The starting design is a nanobody set against a protein from Epsilonproteobacteria annotated as the phosphoribosylaminoimidazole carboxylase ATPase subunit, of which the sequence here may be one domain.

Target: MKNSNLFEIEQLPQIDSEIFETLIKHKNVTVKKIISNTLKTPQTFVQEEDEFVVLLKGCAKIEINGEIKKLKAGDWLFIPANTTHTLIKTKKTAVWLAVYIY

Starting nanobody: QVQLQESGGGLVQAGGSLRLSCAASGQTDSINVMGWFRQAPGKEREFVALIWWSNGRRYYADSVQGRFTISRDNAETTVYLQMNSLKPEDTAVYYCAARVNSDDDIRYSFKYWGQGTQVTVSS

The predicted pose of the binder on its target:
């Protein structure tokens, strides 16, 4: 049996961009691996799913509900459905695991 | 793409009302959510309200819940923000924003932004 490793990066995205990989789509749950390469341009998101997201590698700065959060590897967030949030920046290569629940 | 044009800003006394409009033009068929954000001088831009295009569900920031109402005109790809019981702290530039459905779940960002309309609430 061959194991998959979330820290393995087969293709690094361009600077200021991201790559998404769907790991699981099962019933009401979608699990994605996200790789962010030195994001500099803030982006504001919203989705209809609840989101559990953990930063596995790198550093990030996120705004949610008017509050700035600085994340380091191991930090996680739960973002309720229909909650806007802004990813302000990431440092170096950031690796995320995101779980979307509808 | 998509172009967004806000209108309806102005000067109003506290307790008064204003209605903002945001007309979308261009490739509007891909829009799946539109919303309003605001930015007061020296502050970060903050969420005000949004409406999902597919089901019409509306969501509001706590600070405006019960006072502001977002609505839409399906035929014209236009959203409105009815602002009632205005307070001086509602003074800001109000921006319209749109998210488009370009792929599966890959991009959830508000890609398009208007240039803003000033709302000033005096006492």
């Amino acid at each position: 049996m061959k194991n998959s490793n979330l820290f393995e990066i087969e293709q690094l995205p361009q600077i200021d961009s991201e790559i998404f990989e769907t790991l699981i789509k099962h019933k009401n749950v979608t699990v994605k691996k996200i790789i962010s390469n030195t994001l500099k341009t803030p982006q504001t998101f919203v989705q209809e799913e609840d989101e559990f997201v953990v930063l596995l590698k790198g550093c990030a700065k996120i705004e949610i509900n008017g509050e700035i959060k600085k994340l380091k590897a191991g930090d996680w967030l739960f973002i309720p459905a229909n909650t806007t949030h802004t990813l302000i920046k990431t440092k170096k290569t950031a690796v995320w695991l995101a779980v979307y629940i509808y | 793409q998509v172009q967004l044009q806000e209108s309806g800003g102005g000067l109003v006394q506290a307790g008064g009302s204003l209605r903002l409009s945001c007309a979308a033009s261009g490739q509007t068929d891909s829009i799946n959510v539109m919303g309003w954000f605001r930015q007061a001088p020296g502050k970060e831009r903050e969420f005000v309200a949004l409406i999902w295009w597919s089901n019409g569900r509306r969501y509001y920031a706590d600070s405006v819940q019960g006072r502001f109402t977002i609505s839409r005109d399906n035929a014209e790809t236009t959203v409105y923000l009815q602002m009632n019981s205005l307070k001086p702290e509602d003074t800001a530039v109000y921006y319209c924003a749109a998210r488009v459905n370009s792929d599966d779940d890959i991009r959830y960002s508000f890609k398009y932004w208007g240039q803003g309309t000033q709302v000033t609430v005096s006492s």

Residues are numbered sequentially along each chain, without an antibody numbering scheme. All structures and binding effects described here come from computation and still await experimental testing.

The nanobody's CDR3 runs along target residues 44 to 46. Its F110 and Y108 form backbone hydrogen bonds with target T44 and V46, R99 bonds to the V46 backbone, and D105 makes a salt bridge with target K32. In CDR2, W52 covers target V46, Q47 and E48, and both W52 and Y59 hydrogen-bond to target N82. Framework residues F37 and F47 rest on target T44 and T84, respectively. Mutations always refer to the nanobody, and each variant is built on and compared with the reference, the best design up to that point.

Bearing the Y59A substitution in CDR2, the binder is predicted to bind much less strongly. The tyrosine lies against target N82 and hydrogen-bonds to it, and a methyl group can do neither. The variant cannot be placed reliably on the target, which suggests that this edge of the interface needs more than alanine offers. The starting design remains the reference.

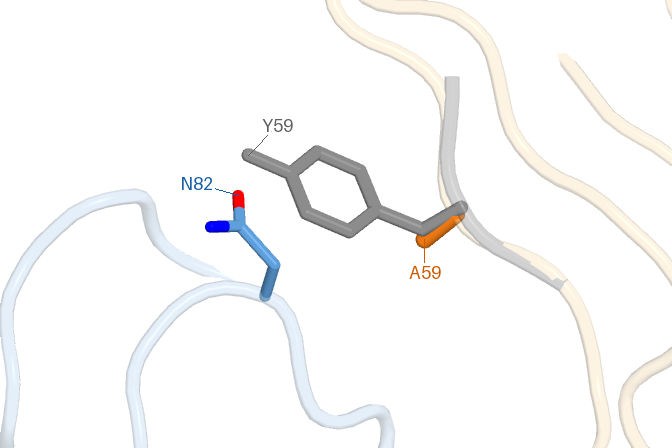
Y59A laid onto the earlier design's pose beside target N82, with the old side chain in gray, the new one in orange and target residues in blue. Only one of the repeated predictions is pictured each time, with dashes for its possible hydrogen bonds; a bond that most other predictions lack is treated as absent in the text.

In the F110L variant, the modelled bond with the target is stronger than in the reference. Leucine keeps the backbone hydrogen bond with target T44 and touches T44 and V46, just as phenylalanine does. The contacts therefore do not explain the gain, though they show that an aliphatic side chain can fill this CDR3 position. F110L is carried forward.

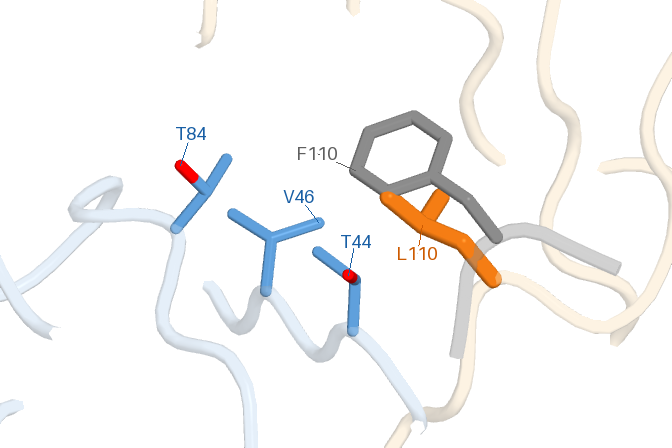
F110L with target T44, V46 and T84.

Relative to the reference, Y108I/S109P strengthens the predicted association. Position 108 gives up its backbone bond with target V46 and its contacts with Q47 and Y100, leaving the isoleucine just grazing F45. Proline keeps the serine's contact with target F45 and adds Q43. Nearby, binder L110 loses touch with V46, while binder I106 settles against target T30, Q47 and E49. Proline restricts the backbone, so CDR3 may be adopting a shape that brings I106 into play, but neither mutation can be credited alone. Both enter the reference.

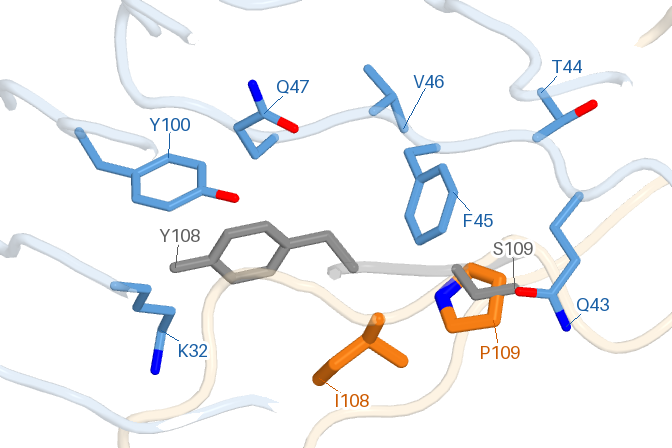
Y108I/S109P with target K32, Q43, T44, F45, V46, Q47 and Y100.

With S30G in CDR1, the binder is expected to bind about as strongly as before. Neither serine nor glycine makes a lasting contact with the target. The salt bridge between binder D105 and target K32, which comes and goes among these models, reappears without a clear benefit. The mutation is not kept.

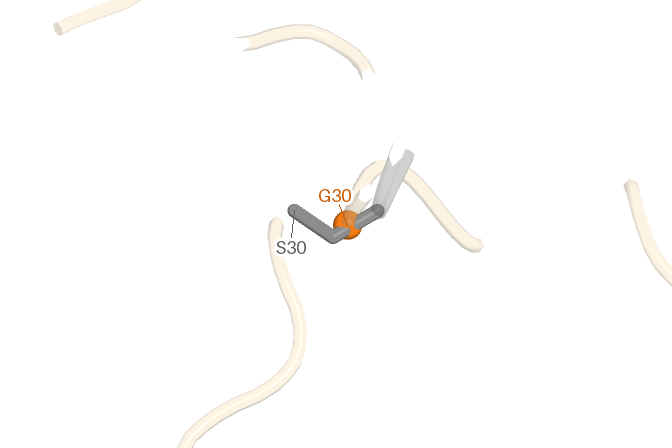
S30G, with no target residue near enough to be drawn.

In the R57K/S102G/L110I variant, the computed bond is stronger than in the reference. Positions 57 in CDR2 and 102 in CDR3 stay clear of the target before and after, and isoleucine at 110 keeps both the backbone bond and the side-chain contact with target T44. The new contacts arise elsewhere: binder D104 meets target F20, and D104 and D105 both form salt bridges with target K32. Glycine may give the loop freedom to present these aspartates to the lysine, although the three effects cannot be separated. All three mutations are carried forward.

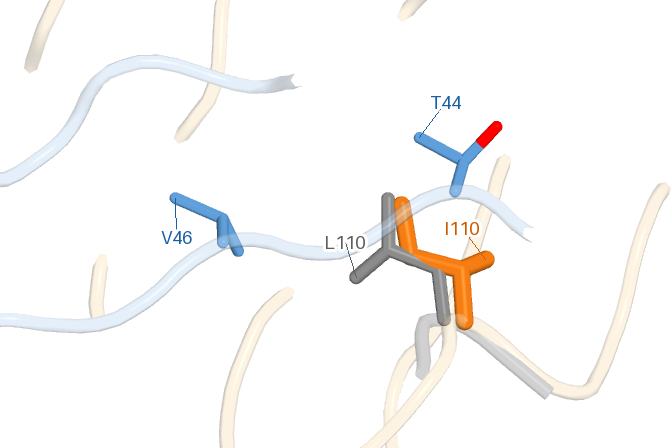
L110I, one of the three mutations, with target T44 and V46.

Relative to the reference, N55S leaves the predicted association essentially unchanged. This CDR2 asparagine only brushes target E48, and the shorter serine has no persistent contact. So marginal an interaction appears to contribute little, and the reference keeps N55.

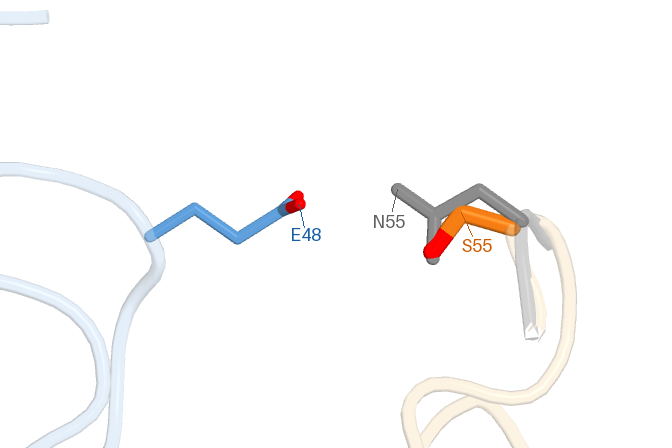
N55S near target E48.

Bearing I110F, which restores the original residue, the binder has about the same predicted affinity. Phenylalanine retains the interactions with target T44 and reaches V46, which binder V33 now contacts too, yet the extra coverage brings no clear gain. The earlier advantage of leucine over phenylalanine thus does not amount to a general rule against a ring here. I110 stays.

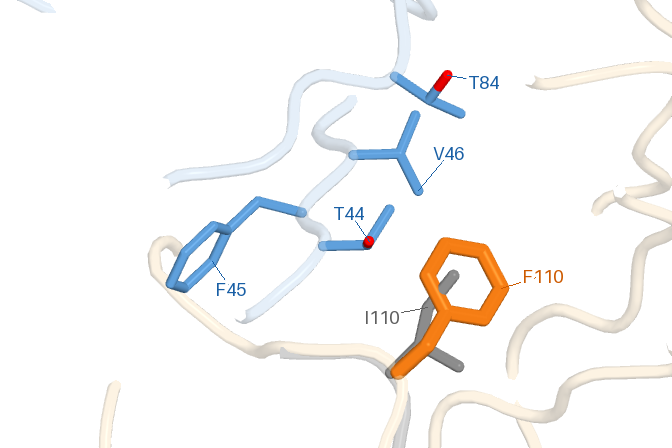
I110F with target T44, F45, V46 and T84.

In the R107I variant, the bond with the target is predicted to be stronger than in the reference. The CDR3 arginine forms a salt bridge with target E18 while lying across F20, I34 and F45. Isoleucine gives up the salt bridge, keeps those three contacts and adds target K32 and Y100. This patch is largely hydrophobic, so a branched hydrocarbon probably suits it better than a charged group that is costly to strip of water and sits near a lysine. R107I joins the reference.

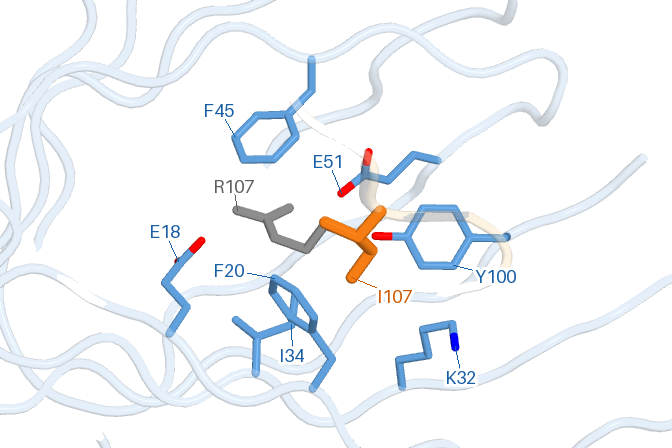
R107I with target E18, F20, K32, I34, F45, E51 and Y100.

Relative to the reference, W52T/Y59F/I107Y greatly weakens the modelled association. No dependable binding arrangement emerges, so only the former contacts can guide interpretation. Threonine cannot match the tryptophan's spread over target V46, Q47 and E48, phenylalanine lacks the hydroxyl for bonding to N82, and tyrosine may crowd the patch around F20 and F45. Any of these could contribute, and none is kept.

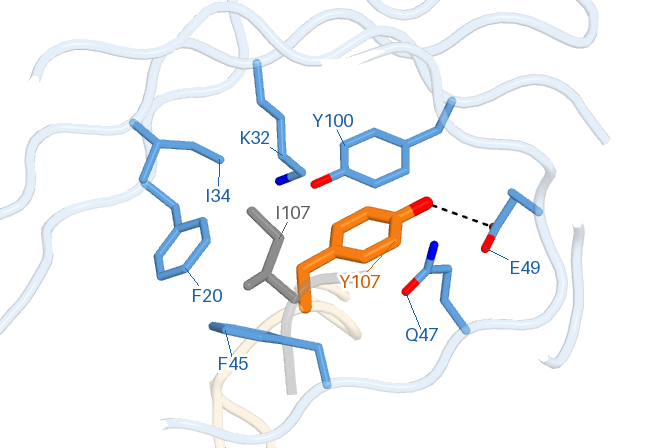
I107Y, one of the three mutations, with target F20, K32, I34, F45, Q47, E49 and Y100.

Bearing Y59F alone, the binder is predicted to hold the target about as well as the reference does. The ring still lies against target N82, although the hydrogen bond is gone. Set beside Y59A, this suggests that the ring matters more than the hydroxyl. It also points to W52T, I107Y or the combination as the source of the preceding loss. The reference retains Y59.

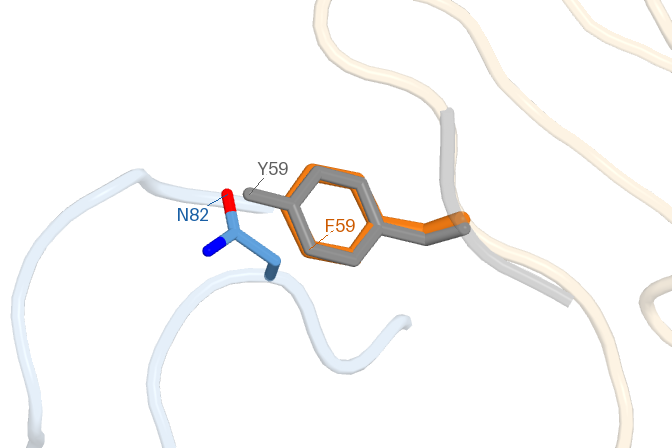
Y59F beside target N82.

In the Y59N/I106Y variant, the computed bond is far weaker than in the reference, and the complex has no well-defined geometry. Asparagine removes the ring that rests on target N82. Tyrosine puts a larger side chain where isoleucine fits among target T30, K32, Q47, E49 and Y100. Lost packing and crowding are both plausible, and the pair does not distinguish them. Both mutations are dropped.

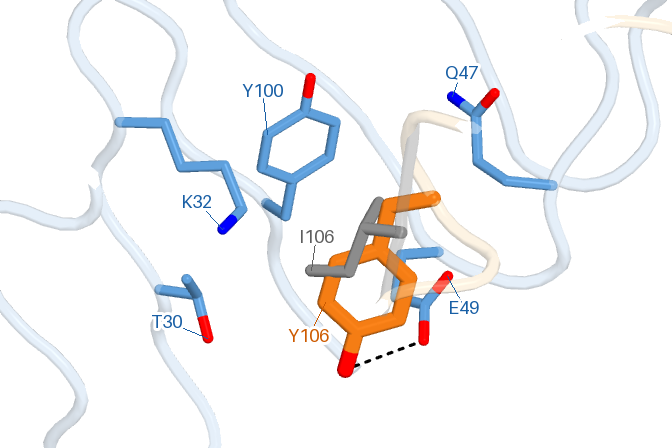
I106Y, one of the two mutations, with target T30, K32, Q47, E49 and Y100.

Relative to the reference, V33W sharply weakens the predicted association. This CDR1 valine makes only glancing contact with target V46, which might suggest room to grow, but the tryptophan variant finds no convincing fit on the target. The indole may be too large for a spot so close to where W52 and R99 of the binder meet V46. V33 is retained.

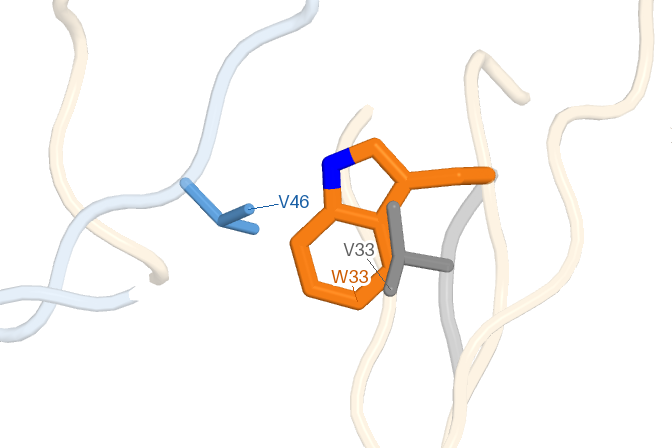
V33W near target V46.

With L50F in CDR2, the binder is expected to bind with much the same strength. Leucine only skims target V46, N82 and T84, whereas phenylalanine sits firmly against all three. There seems to be space for a ring, but filling it offers no evident advantage, and the reference is unchanged.

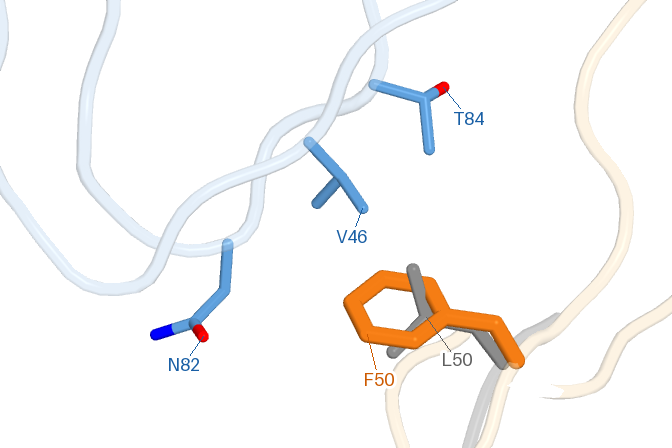
L50F with target V46, N82 and T84.

In the I106T variant, the modelled bond is much weaker than in the reference. Of the isoleucine's contacts with target T30, K32, Q47, E49 and Y100, threonine keeps only Y100. The loss spreads along CDR3: D104 leaves target F20, and D105 loses its salt bridges with target K25 and K32. Although the site is lined with polar residues, their carbon-rich portions probably favor the larger, nonpolar isoleucine, which in turn may hold the aspartates in place. I106 stays.

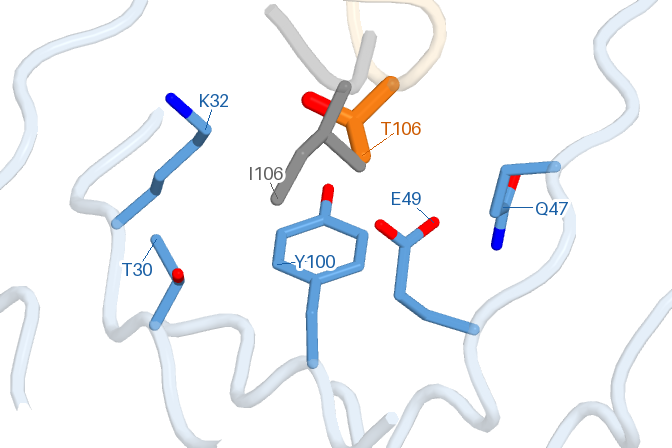
I106T with target T30, K32, Q47, E49 and Y100.

Relative to the reference, I110S greatly weakens the computed association and leaves the binder's placement uncertain. Serine could in principle make the same backbone bond with target T44, but it offers little surface to lay against that residue. Since phenylalanine, leucine and isoleucine all serve here, hydrophobic bulk is the likely requirement. The mutation is discarded.

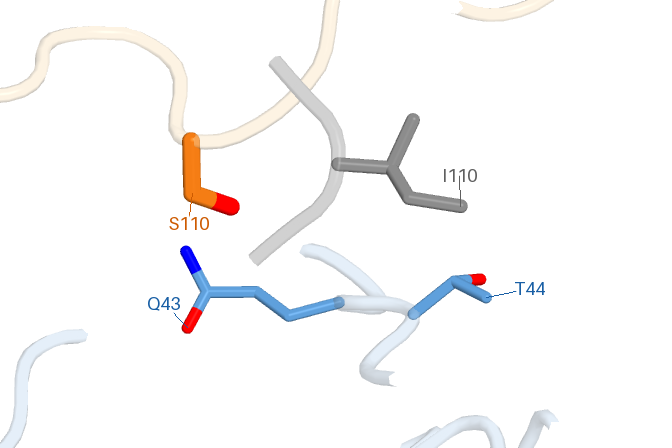
I110S laid onto the earlier design's pose, with target Q43 and T44.

Bearing R99Q/I107R, the binder is predicted to bind less strongly. Glutamine preserves the hydrogen bond from position 99 to the target V46 backbone, and binder N55 gains one to target E48. Arginine at 107 recovers the salt bridge with target E18 but loses the contacts with K32 and Y100. The decline agrees with the earlier gain from R107I, though a contribution from R99Q cannot be excluded. Neither is adopted.

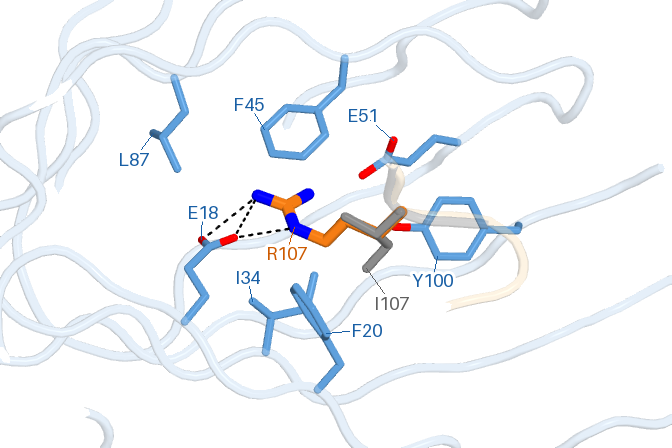
I107R, one of the two mutations, with target E18, F20, I34, F45, E51, L87 and Y100.

In the I108R variant, the predicted bond is far weaker than in the reference. Both side chains have only faint contact with target T44, F45 and V46, and binder P109 even picks up a contact with target Q43, so the contacts do not account for the loss. An effect on the shape of CDR3 is one possibility. I108 is retained.

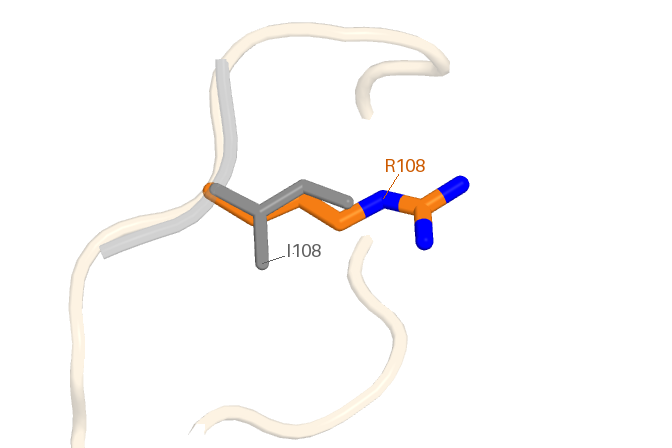
I108R, with no target residue close enough to be drawn.

The best design overall is the reference established by R107I, which differs from the start by R57K/S102G/R107I/Y108I/S109P/F110I. It is predicted to bind far more strongly than the starting nanobody, with a confidently modelled interface.

Final nanobody: QVQLQESGGGLVQAGGSLRLSCAASGQTDSINVMGWFRQAPGKEREFVALIWWSNGKRYYADSVQGRFTISRDNAETTVYLQMNSLKPEDTAVYYCAARVNGDDDIIIPIKYWGQGTQVTVSS

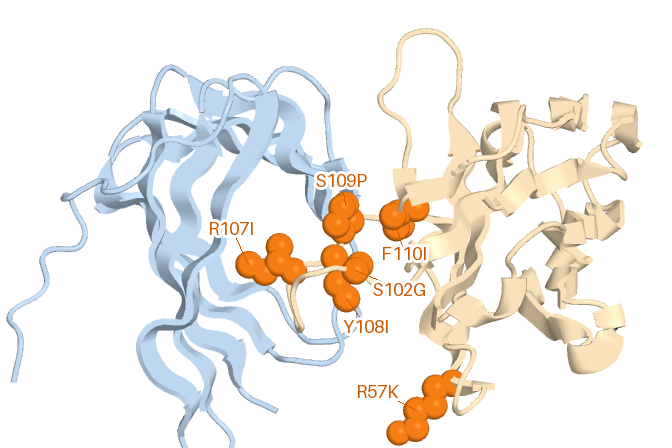
The final complex, with the target in pale blue, the binder in pale orange and the side chains that differ from the start as orange spheres.

For this target, the predictions favor an interface built around nonpolar CDR3 side chains. Isoleucine suits position 107, on the target patch formed by F20, I34, F45 and Y100, and position 106, among target T30, K32, Q47 and E49. Position 110 needs a sizeable hydrophobic residue against target T44, where it also makes a backbone hydrogen bond, with framework F37 and W113 alongside. The favored designs carry I108 and P109 together, and present D104 and D105 to target K32, with D105 also reaching K25. In CDR2, they keep an aromatic ring at 59 against target N82 and retain W52, which was never changed on its own.

The predictions argue against alanine at 59, threonine at 106, serine at 110, tryptophan at 33 and arginine at 107 or 108. Tyrosine at 106 or 107 is suspect, but appears only alongside other mutations. The changes tried at 30, 50 and 55 make little predicted difference, so an added contact is not by itself a reason to expect tighter binding.